# Mutations in an antibody Fv designed against a bacterial DUF7662 domain-containing protein

Target, a DUF7662 domain-containing protein (residues unprefixed): MTSGGRLQERRSLKYIRLAAYLAKQPSDVTRLSMSFPEFEAILGETLPENARFPSWWRNDPRKMHSRAWLTAGWETEGMVGEGERVDFVRRSDGDI

Starting Fv (heavy chain H: and light chain L:, each numbered sequentially): VH: EVKLLESGPGLVAPSESLSITCTISGFSLTSYGVSWIRQPPGKGLEWLGVIYSRGKTSFNSLFKSRLSITRDNSKSQVFLEMDSLQTDDTAMYYCAKNQGRLQLSYWGQGTSVTVSS VL: EIVMTQSPKFMSTSIGDRVNITCKATQNVDFLLTWYQQKPGQSPQALIFLIIVRYTGVPARFTGSGSGTDFTLTINNVKSEDLADYFCLQTEQLPLTFGSGTKLEIK

In silico complex, binder last:
């Protein structure tokens, strides 16, 4: 199913799907809350085990998943409640 | 509907300054920035600079010493000023909505600037 | 700065053909790659962003692929209205840089 090149392509594709979903939100939508199942439906696969930890949801442009929402103009506000929901807020534009 | 429209002088004498106004509708300058791009005749596209929604600017270093980008949010206008024009600054000049790092998704129709004596 | 090199510079094709236009970056640009179409006498129009995502209203015969430094725009079943110049754009870092361009002509 996967080779080195195809594995890399699959990693890019799921984060492209996330970035596209967030970028296509209507401009008047400035806040989102997503459950893990909603997130997984967008990605097309289950979240990694590390997503259970708050640090995975930090706004860190060195991490591919974080770059996806940051590039789309959104930031997380972190995990909510007992975990498994994440709040996002829209940035005005994608300052570098 | 997002629209951008450039308005400029058309003809500029060498060594003079260029001023172009980009009038926008369908989005707020406090929400999205605007980039400036030019295209010399028969050539590729050159990114000049951007003004972000928060008012910060960034410029292509090739043009930085000659460029200024400002705006008037209440009039939905962005202004490009370029000093010391020479004949190789002849180009079509565009403004475009800066949608973060995703793309320049909406472009104006452009305004032609010819630098000639 | 990141240099974007397109090939071919010029291509002549027939209606119904499949066309591939490539764009290569000197550095990794992740998924921050957009394709534009510029028809004669018009401003650029966005076709595909994030490598693969078609802009609203773009026909399905336009597809994008690639990753990192190597990207391809594919036009399936070329139509006469596809006569245009095509450009890629990287937005990973400033300055934003466009590809060198590909002129597509229809025989």
């Amino acid at each position: 199913m996967t080779s080195g090149g195809r594995l890399q392509e699959r990693r890019s594709l799921k984060y492209i799907r996330l970035a596209a979903y967030l970028a296509k939100q209507p401009s008047d939508v400035t806040r989102l809350s997503m459950s893990f199942p909603e997130f997984e439906a967008i990605l097309g696969e289950t979240l990694p085990e590390n997503a259970r930890f708050p640090s995975w949801w930090r706004n860190d442009p060195r991490k591919m998943h974080s770059r996806a929402w940051l590039t789309a103009g959104w930031e997380t506000e972190g995990m909510v409640g007992e975990g498994e929901r994440v709040d996002f807020v829209r940035r005005s534009d994608g300052d570098i | 509907e997002v629209k951008l429209l450039e308005s400029g002088p058309g003809l500029v004498a060498p060594s003079e300054s260029l001023s172009i106004t980009c009038t926008i509708s369908g989005f707020s300058l406090t929400s999205y920035g605007v980039s400036w791009i030019r295209q010399p005749p028969g050539k590729g596209l050159e990114w000049l600079g951007v003004i972000y929604s928060r008012g910060k600017t960034s410029f292509n270093s090739l043009f930085k010493s000659r460029l200024s980008i400002t705006r008037d949010n209440s009039k939905s206008q962005v202004f490009l000023e370029m000093d010391s024009l020479q004949t190789d600054d002849t180009a079509m000049y565009y403004c475009a909505k800066n949608q973060g790092r995703l793309q320049l998704s909406y472009w104006g129709q452009g305004t032609s600037v010819t630098v000639s004596s | 700065e990141i240099v974007m090199t397109q090939s071919p510079k010029f291509m002549s094709t027939s209606i119904g053909d499949r066309v591939n236009i490539t764009c290569k970056a000197t550095q990794n640009v992740d998924f921050l790659l957009t394709w534009y179409q510029q028809k004669p006498g018009q401003s650029p129009q966005a076709l595909i962003f994030l490598i693969i995502v078609r802009y609203t209203g773009v026909p399905a015969r336009f597809t994008g692929s690639g990753s990192g430094t190597d990207f391809t725009l594919t036009i399936n079943n070329v139509k006469s209205e596809d006569l245009a110049d095509y450009f890629c754009l990287q937005t990973e870092q400033l300055p934003l840089t466009f590809g060198s361009g590909t002129k597509l002509e229809i025989k």

All structures and binding changes described here were predicted by computation, not observed in experiments.

1. Threonine in place of H:Ser53 (CDR-H2), with methionine in place of L:Val53 (CDR-L2), made no appreciable difference to predicted binding. The serine's hydrogen bonds to target Ser92 and Asp93 disappeared, while the methionine kept the contact with Ala20. The pose shifted and H:Arg54 lost its salt bridge to Asp95, perhaps offset by new packing on Ser27 and Lys24. The starting design remained the parent.

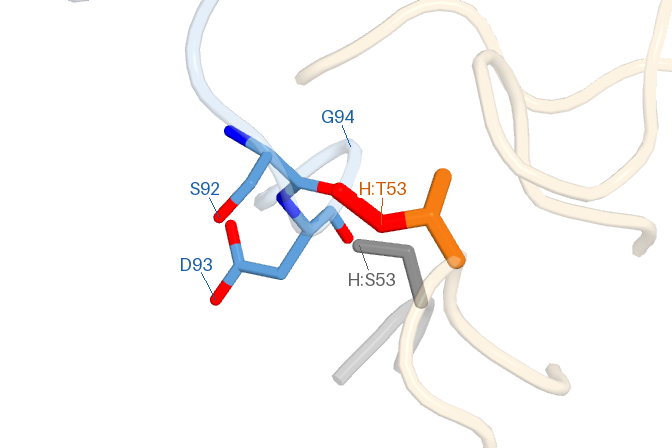
Threonine in place of H:Ser53 near Ser92, Asp93 and Gly94, with the old side chain gray, the new one orange and target residues blue. Dashes in these pictures mark polar contacts in a single prediction; a bond that most other predictions lack is treated as absent in the text.

2. When alanine in place of H:Gly100 and methionine in place of H:Leu102 were introduced into CDR-H3, predicted binding weakened. The glycine had grazed Asp93 and Gly94, and the leucine had rested on Ala23, Thr71 and Ala72. The variant could not be placed reliably, leaving the cause unresolved.

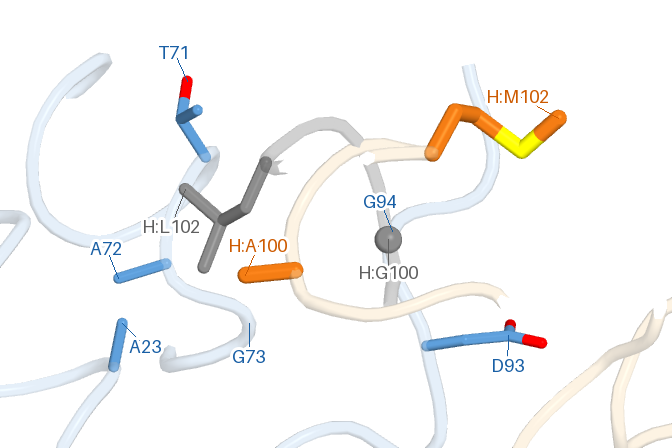
H:Met102 and H:Ala100, laid onto the parent's pose, with target Ala23, Thr71, Ala72, Gly73, Asp93 and Gly94.

3. Serine in place of H:Gly100, with arginine in place of L:Val53, ranked below the parent in predicted binding. No dependable pose emerged. Position H:100 may have had little room for a side chain, or a charge may have suited the small, nonpolar Ala20 poorly.

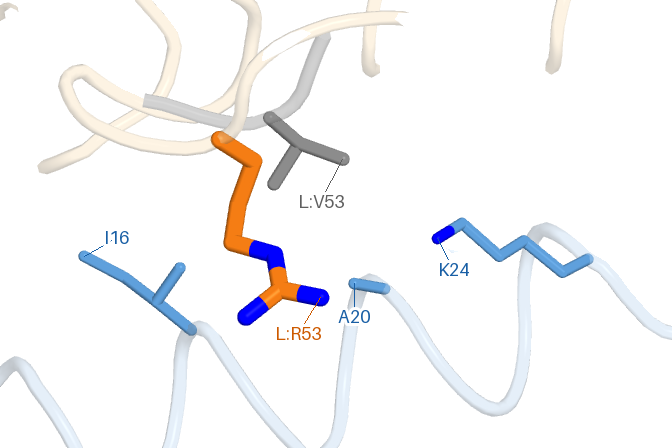
Arginine in place of L:Val53, with target Ile16, Ala20 and Lys24.

4. Glutamate in place of L:Asp30 (CDR-L1) and phenylalanine in place of L:Ile52 (CDR-L2) brought no clear predicted change. The longer acid lost the salt bridge to Arg67 and only brushed Met64, and H:Ser53 lost a hydrogen bond to Asp93. The phenylalanine reached Leu13 as well as Ile16, which may have compensated.

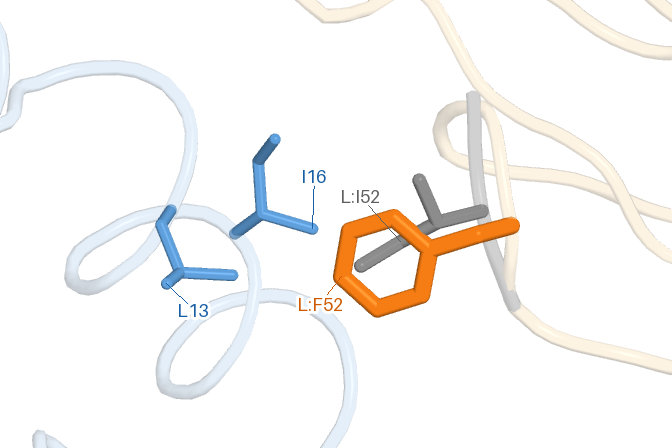
Phenylalanine in place of L:Ile52, with target Leu13 and Ile16.

5. With phenylalanine in place of L:Asp30 and isoleucine in place of L:Leu50 (CDR-L2), predicted binding improved. The salt bridge to Arg67 gave way to packing on Met64 and Arg67, and neighboring L:Phe31 also gained contact with Arg67. L:Ile50 kept Ala19 but no longer covered Ala20. Aromatic rings can lie favorably against methionine and arginine, a plausible source of the gain, although neither mutation was tested alone. This variant became the parent.

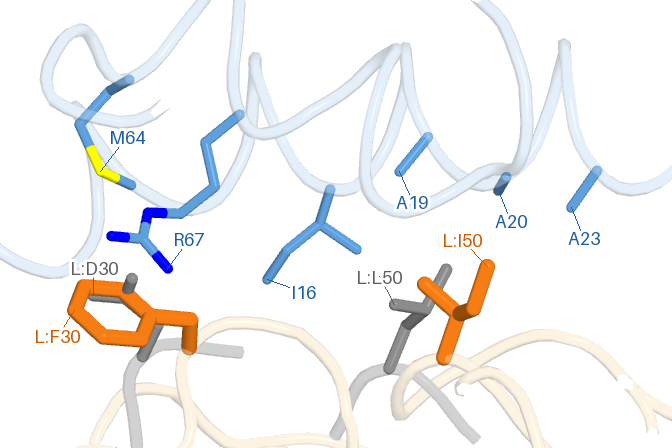
L:Ile50 and L:Phe30, with target Ile16, Ala19, Ala20, Ala23, Met64 and Arg67.

6. Glutamine in place of H:Arg101 (CDR-H3), with aspartate in place of L:Phe30, fell below the parent in the prediction. In a shifted pose, the glutamine left Ile96 to touch Thr71 and hydrogen-bond to Arg91. L:Ile50 gained Thr71 and Ala72, while H:Leu102 lost Ala72. The aspartate touched Met64 and restored the Arg67 salt bridge, but the new polar contacts apparently did not repay what was removed.

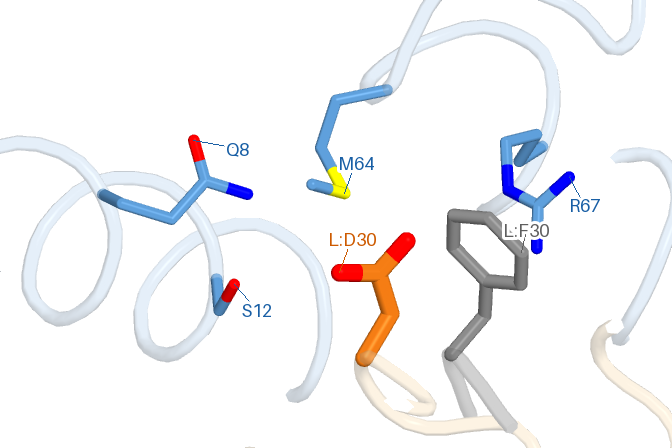
Aspartate in place of L:Phe30, with target Gln8, Ser12, Met64 and Arg67.

7. For threonine in place of H:Ser31 (CDR-H1) and tyrosine in place of L:Phe30, the predicted result was a near tie. Position H:31 lost only a marginal contact with Asp93, and packing on Ala23 and Ala72 lapsed elsewhere. Tyrosine covered Met64 and Arg67 as phenylalanine had, suggesting that either ring served. The parent was retained.

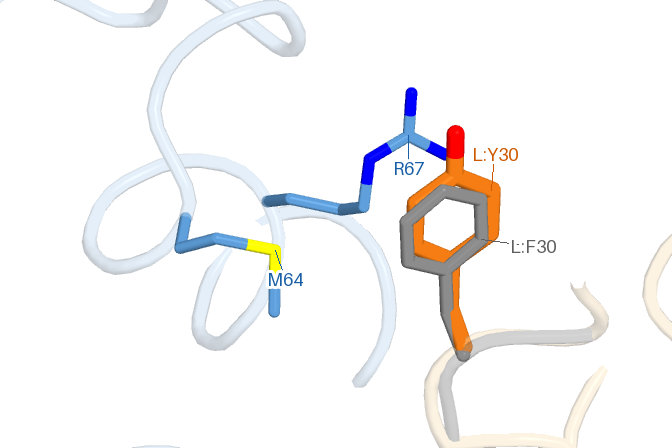
Tyrosine in place of L:Phe30, with target Met64 and Arg67.

8. When leucine in place of L:Phe30 was combined with arginine in place of L:Ile52, predicted binding weakened sharply. The complex could not be modelled with confidence. The pair removed the ring from Met64 and Arg67 and put a charge where the binder had met hydrophobic Ile16; either could have been costly.

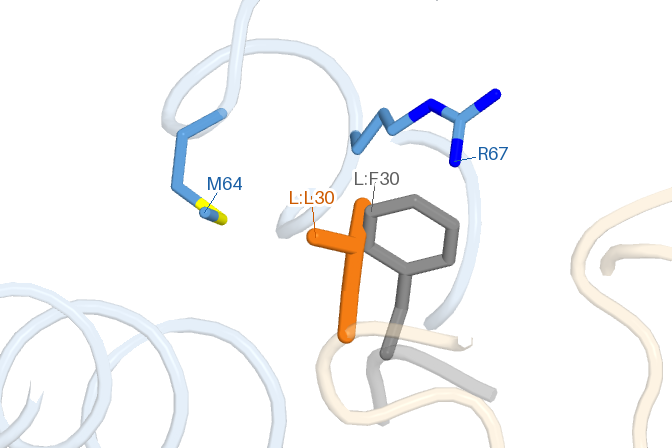
Leucine in place of L:Phe30, with target Met64 and Arg67.

9. Glutamine in place of L:Phe30 and tyrosine in place of L:Phe31 were predicted to bind less well than the parent. The glutamine kept Arg67 but lost Met64. The tyrosine kept Tyr15, Ile16, Arg67 and Ala68 but lost Met64 and Thr71. Uncovering the methionine probably contributed, as may the approach of H:Arg101 to the like-charged Arg67.

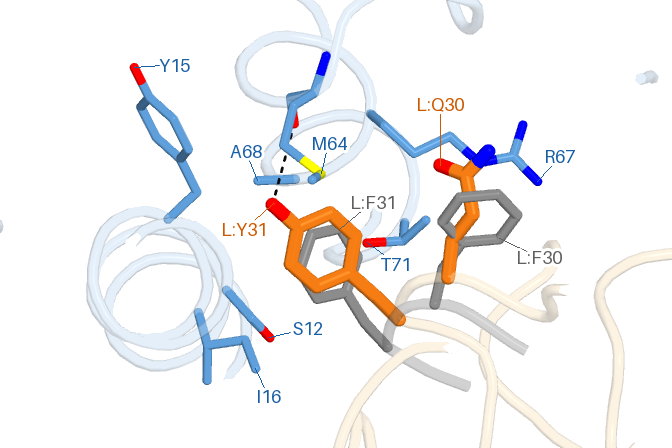
L:Tyr31 and L:Gln30, with target Ser12, Tyr15, Ile16, Met64, Arg67, Ala68 and Thr71.

10. Leucine in place of H:Arg101, with glycine in place of L:Phe30, produced a predicted loss. The leucine packed on Arg67, Leu70 and Thr71 rather than Ile96, and L:Ile50 again took over Ala72 from H:Leu102. The glycine made no lasting contact, and the leucine's packing seemingly could not make up for the missing ring.

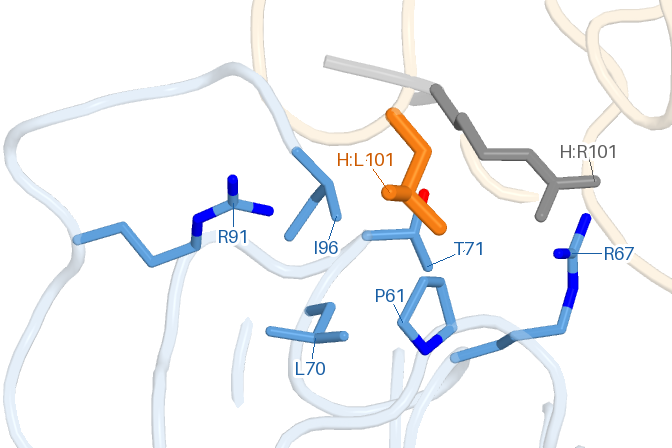
Leucine in place of H:Arg101, with the parent laid onto the new pose beside target Pro61, Arg67, Leu70, Thr71, Arg91 and Ile96.

11. Introducing aspartate in place of L:Phe30 and valine in place of L:Phe31 greatly weakened predicted binding. No reliable pose was found. Both CDR-L1 rings were gone, and valine was probably too small to span the helical surface that L:Phe31 had covered, from Tyr15 and Ile16 across to Thr71.

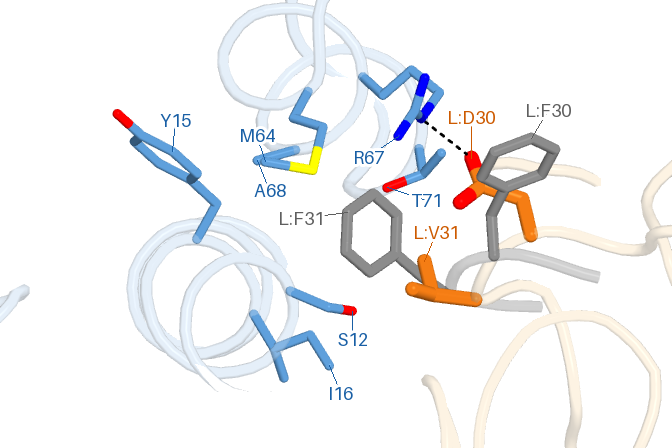
L:Val31 and L:Asp30, with target Ser12, Tyr15, Ile16, Met64, Arg67, Ala68 and Thr71.

12. Asparagine in place of H:Arg54 (CDR-H2), with glycine in place of H:Arg101, ranked below the parent in predicted binding. The salt bridge to Asp95 and the packing on Ile96 dwindled to glancing contacts, and H:Leu102 lost Ala72. The shorter residues seemed to leave the target's C-terminal loop poorly held.

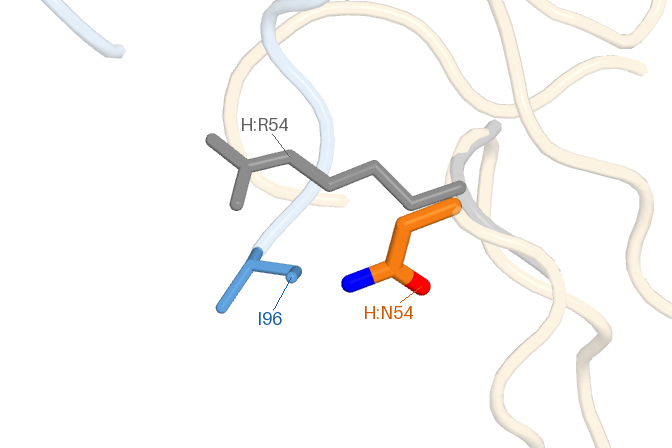
Asparagine in place of H:Arg54, with the parent laid onto the new pose beside target Ile96.

13. The predicted consequence of glycine in place of H:Arg101 and aspartate in place of L:Phe30 was a large loss. The pose was uncertain. Step 6 had carried the same aspartate and lost less, suggesting that glycine served worse than glutamine at H:101, perhaps because it offered no side chain and loosened the loop.

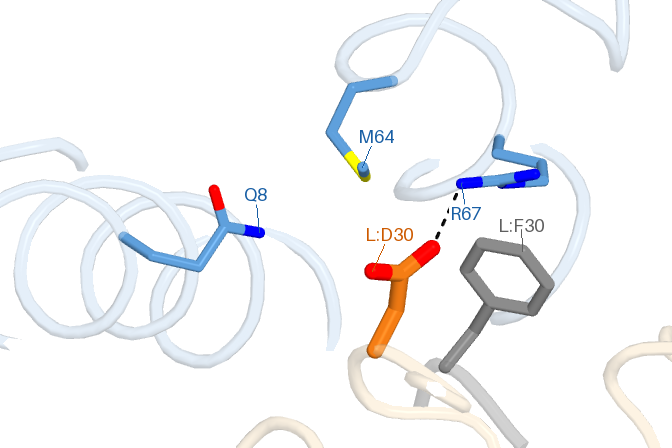
Aspartate in place of L:Phe30, with target Gln8, Met64 and Arg67.

14. With threonine in place of H:Gly100 and leucine in place of framework residue L:Phe49, predicted binding declined. Position H:100 exchanged faint contacts with Asp93 and Ile96 for equally faint ones with Thr71 and Gly73, and the leucine scarcely reached Ala23, where the ring had packed. H:Arg101 also neared Arg67. A new hydrogen bond from L:Ser67 to Glu9 apparently did not offset these changes.

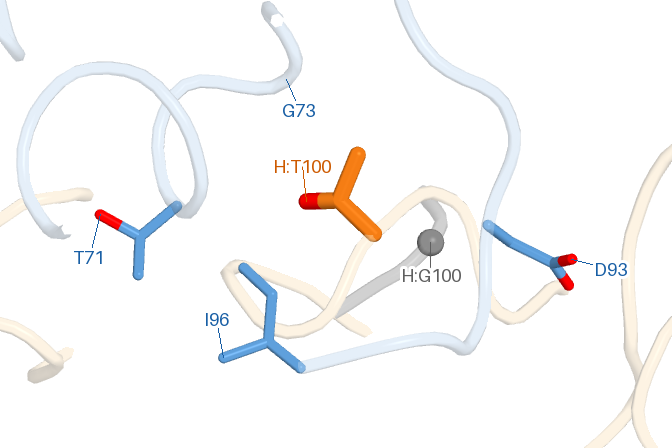
Threonine in place of H:Gly100, with target Thr71, Gly73, Asp93 and Ile96.

15. Tryptophan in place of H:Arg54, with glycine in place of L:Leu32 (CDR-L1), ranked far above the parent in predicted binding. The indole packed on Asp95, replacing the salt bridge, while position L:32 lost its contact with Thr71. L:Phe31 extended to Ser12, and L:Ile50 moved from Ala19 to Thr71 and Ala72, the latter vacated by H:Leu102. Removing the leucine may have let the light chain settle, but L:Ile50 had also reached these residues in steps 6 and 10, and the contacts did not fully explain so large a gain. Both mutations were carried forward.

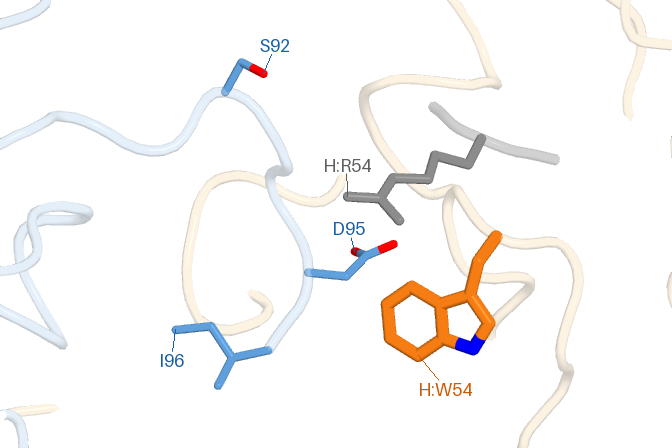
Tryptophan in place of H:Arg54, with target Ser92, Asp95 and Ile96.

16. Proline in place of H:Ser31 and aspartate in place of H:Tyr52 (CDR-H2) yielded a predicted gain. Position H:31 lost its backbone hydrogen bond to Gly94, but H:Ser53 formed one and packed there, and H:Trp54 switched from packing on Asp95 to hydrogen bonding with it. H:Asp52 touched Asp95 and Ile96. Its charge beside Asp95 would ordinarily be unfavorable, so the benefit may have come from reseating the target loop. Both mutations were kept.

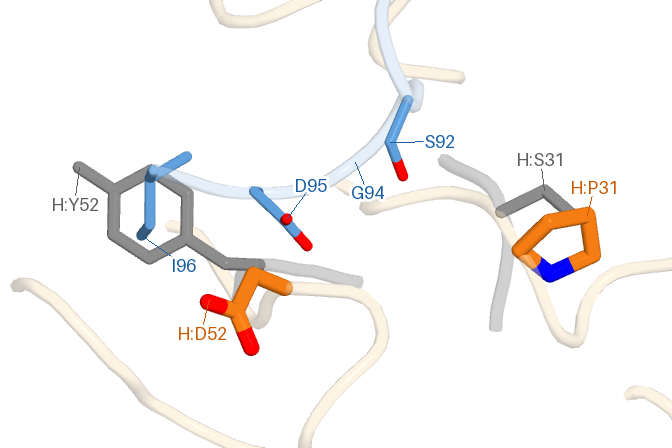
H:Asp52 and H:Pro31, with target Ser92, Gly94, Asp95 and Ile96.

The best design was that of step 16, which combined the mutations of steps 5, 15 and 16. It had a confidently modelled interface and far better predicted binding than the start.

Final Fv: VH: EVKLLESGPGLVAPSESLSITCTISGFSLTPYGVSWIRQPPGKGLEWLGVIDSWGKTSFNSLFKSRLSITRDNSKSQVFLEMDSLQTDDTAMYYCAKNQGRLQLSYWGQGTSVTVSS VL: EIVMTQSPKFMSTSIGDRVNITCKATQNVFFGLTWYQQKPGQSPQALIFIIIVRYTGVPARFTGSGSGTDFTLTINNVKSEDLADYFCLQTEQLPLTFGSGTKLEIK

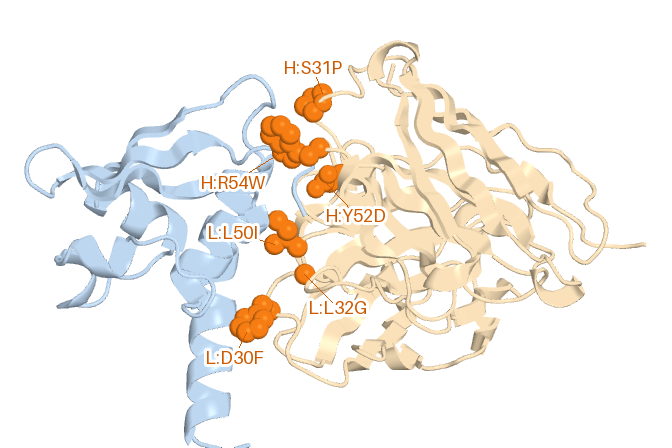
The whole final complex, with the target pale blue, the binder pale orange and side chains that differ from the start as orange spheres.

Because mutations came in pairs, preferences at single positions remained inferences. On the target's helices, the predictions favored a largely hydrophobic light-chain surface. Phenylalanine or tyrosine at L:30 covered Met64 and Arg67, while L:Phe31 spanned Ser12, Tyr15, Ile16, Met64, Arg67, Ala68 and Thr71. Nonpolar residues from L:49 to L:53 met Ile16, Ala20, Ala23, Lys24, Thr71 and Ala72, with glycine at L:32 and a salt bridge from L:Glu92 to Arg67.

On the C-terminal loop, the predictions favored hydrogen bonding by the heavy chain. H:Gln99 and the H:Gly100 backbone held Asp93, the backbones of H:Ser53 and H:Gly100 held Gly94, and H:Ser53 and H:Trp54 held Asp95. H:Val50 and H:Asp52 packed on Ile96. The salt bridges originally made by L:Asp30 and H:Arg54 proved dispensable in the models.

The predictions disfavored variants that lost the ring at L:30, replaced L:Phe31, added a side chain at H:100, or put arginine at L:52 or L:53. Every variant replacing H:Arg101 also fared worse, even though that residue ended up near the like-charged Arg91.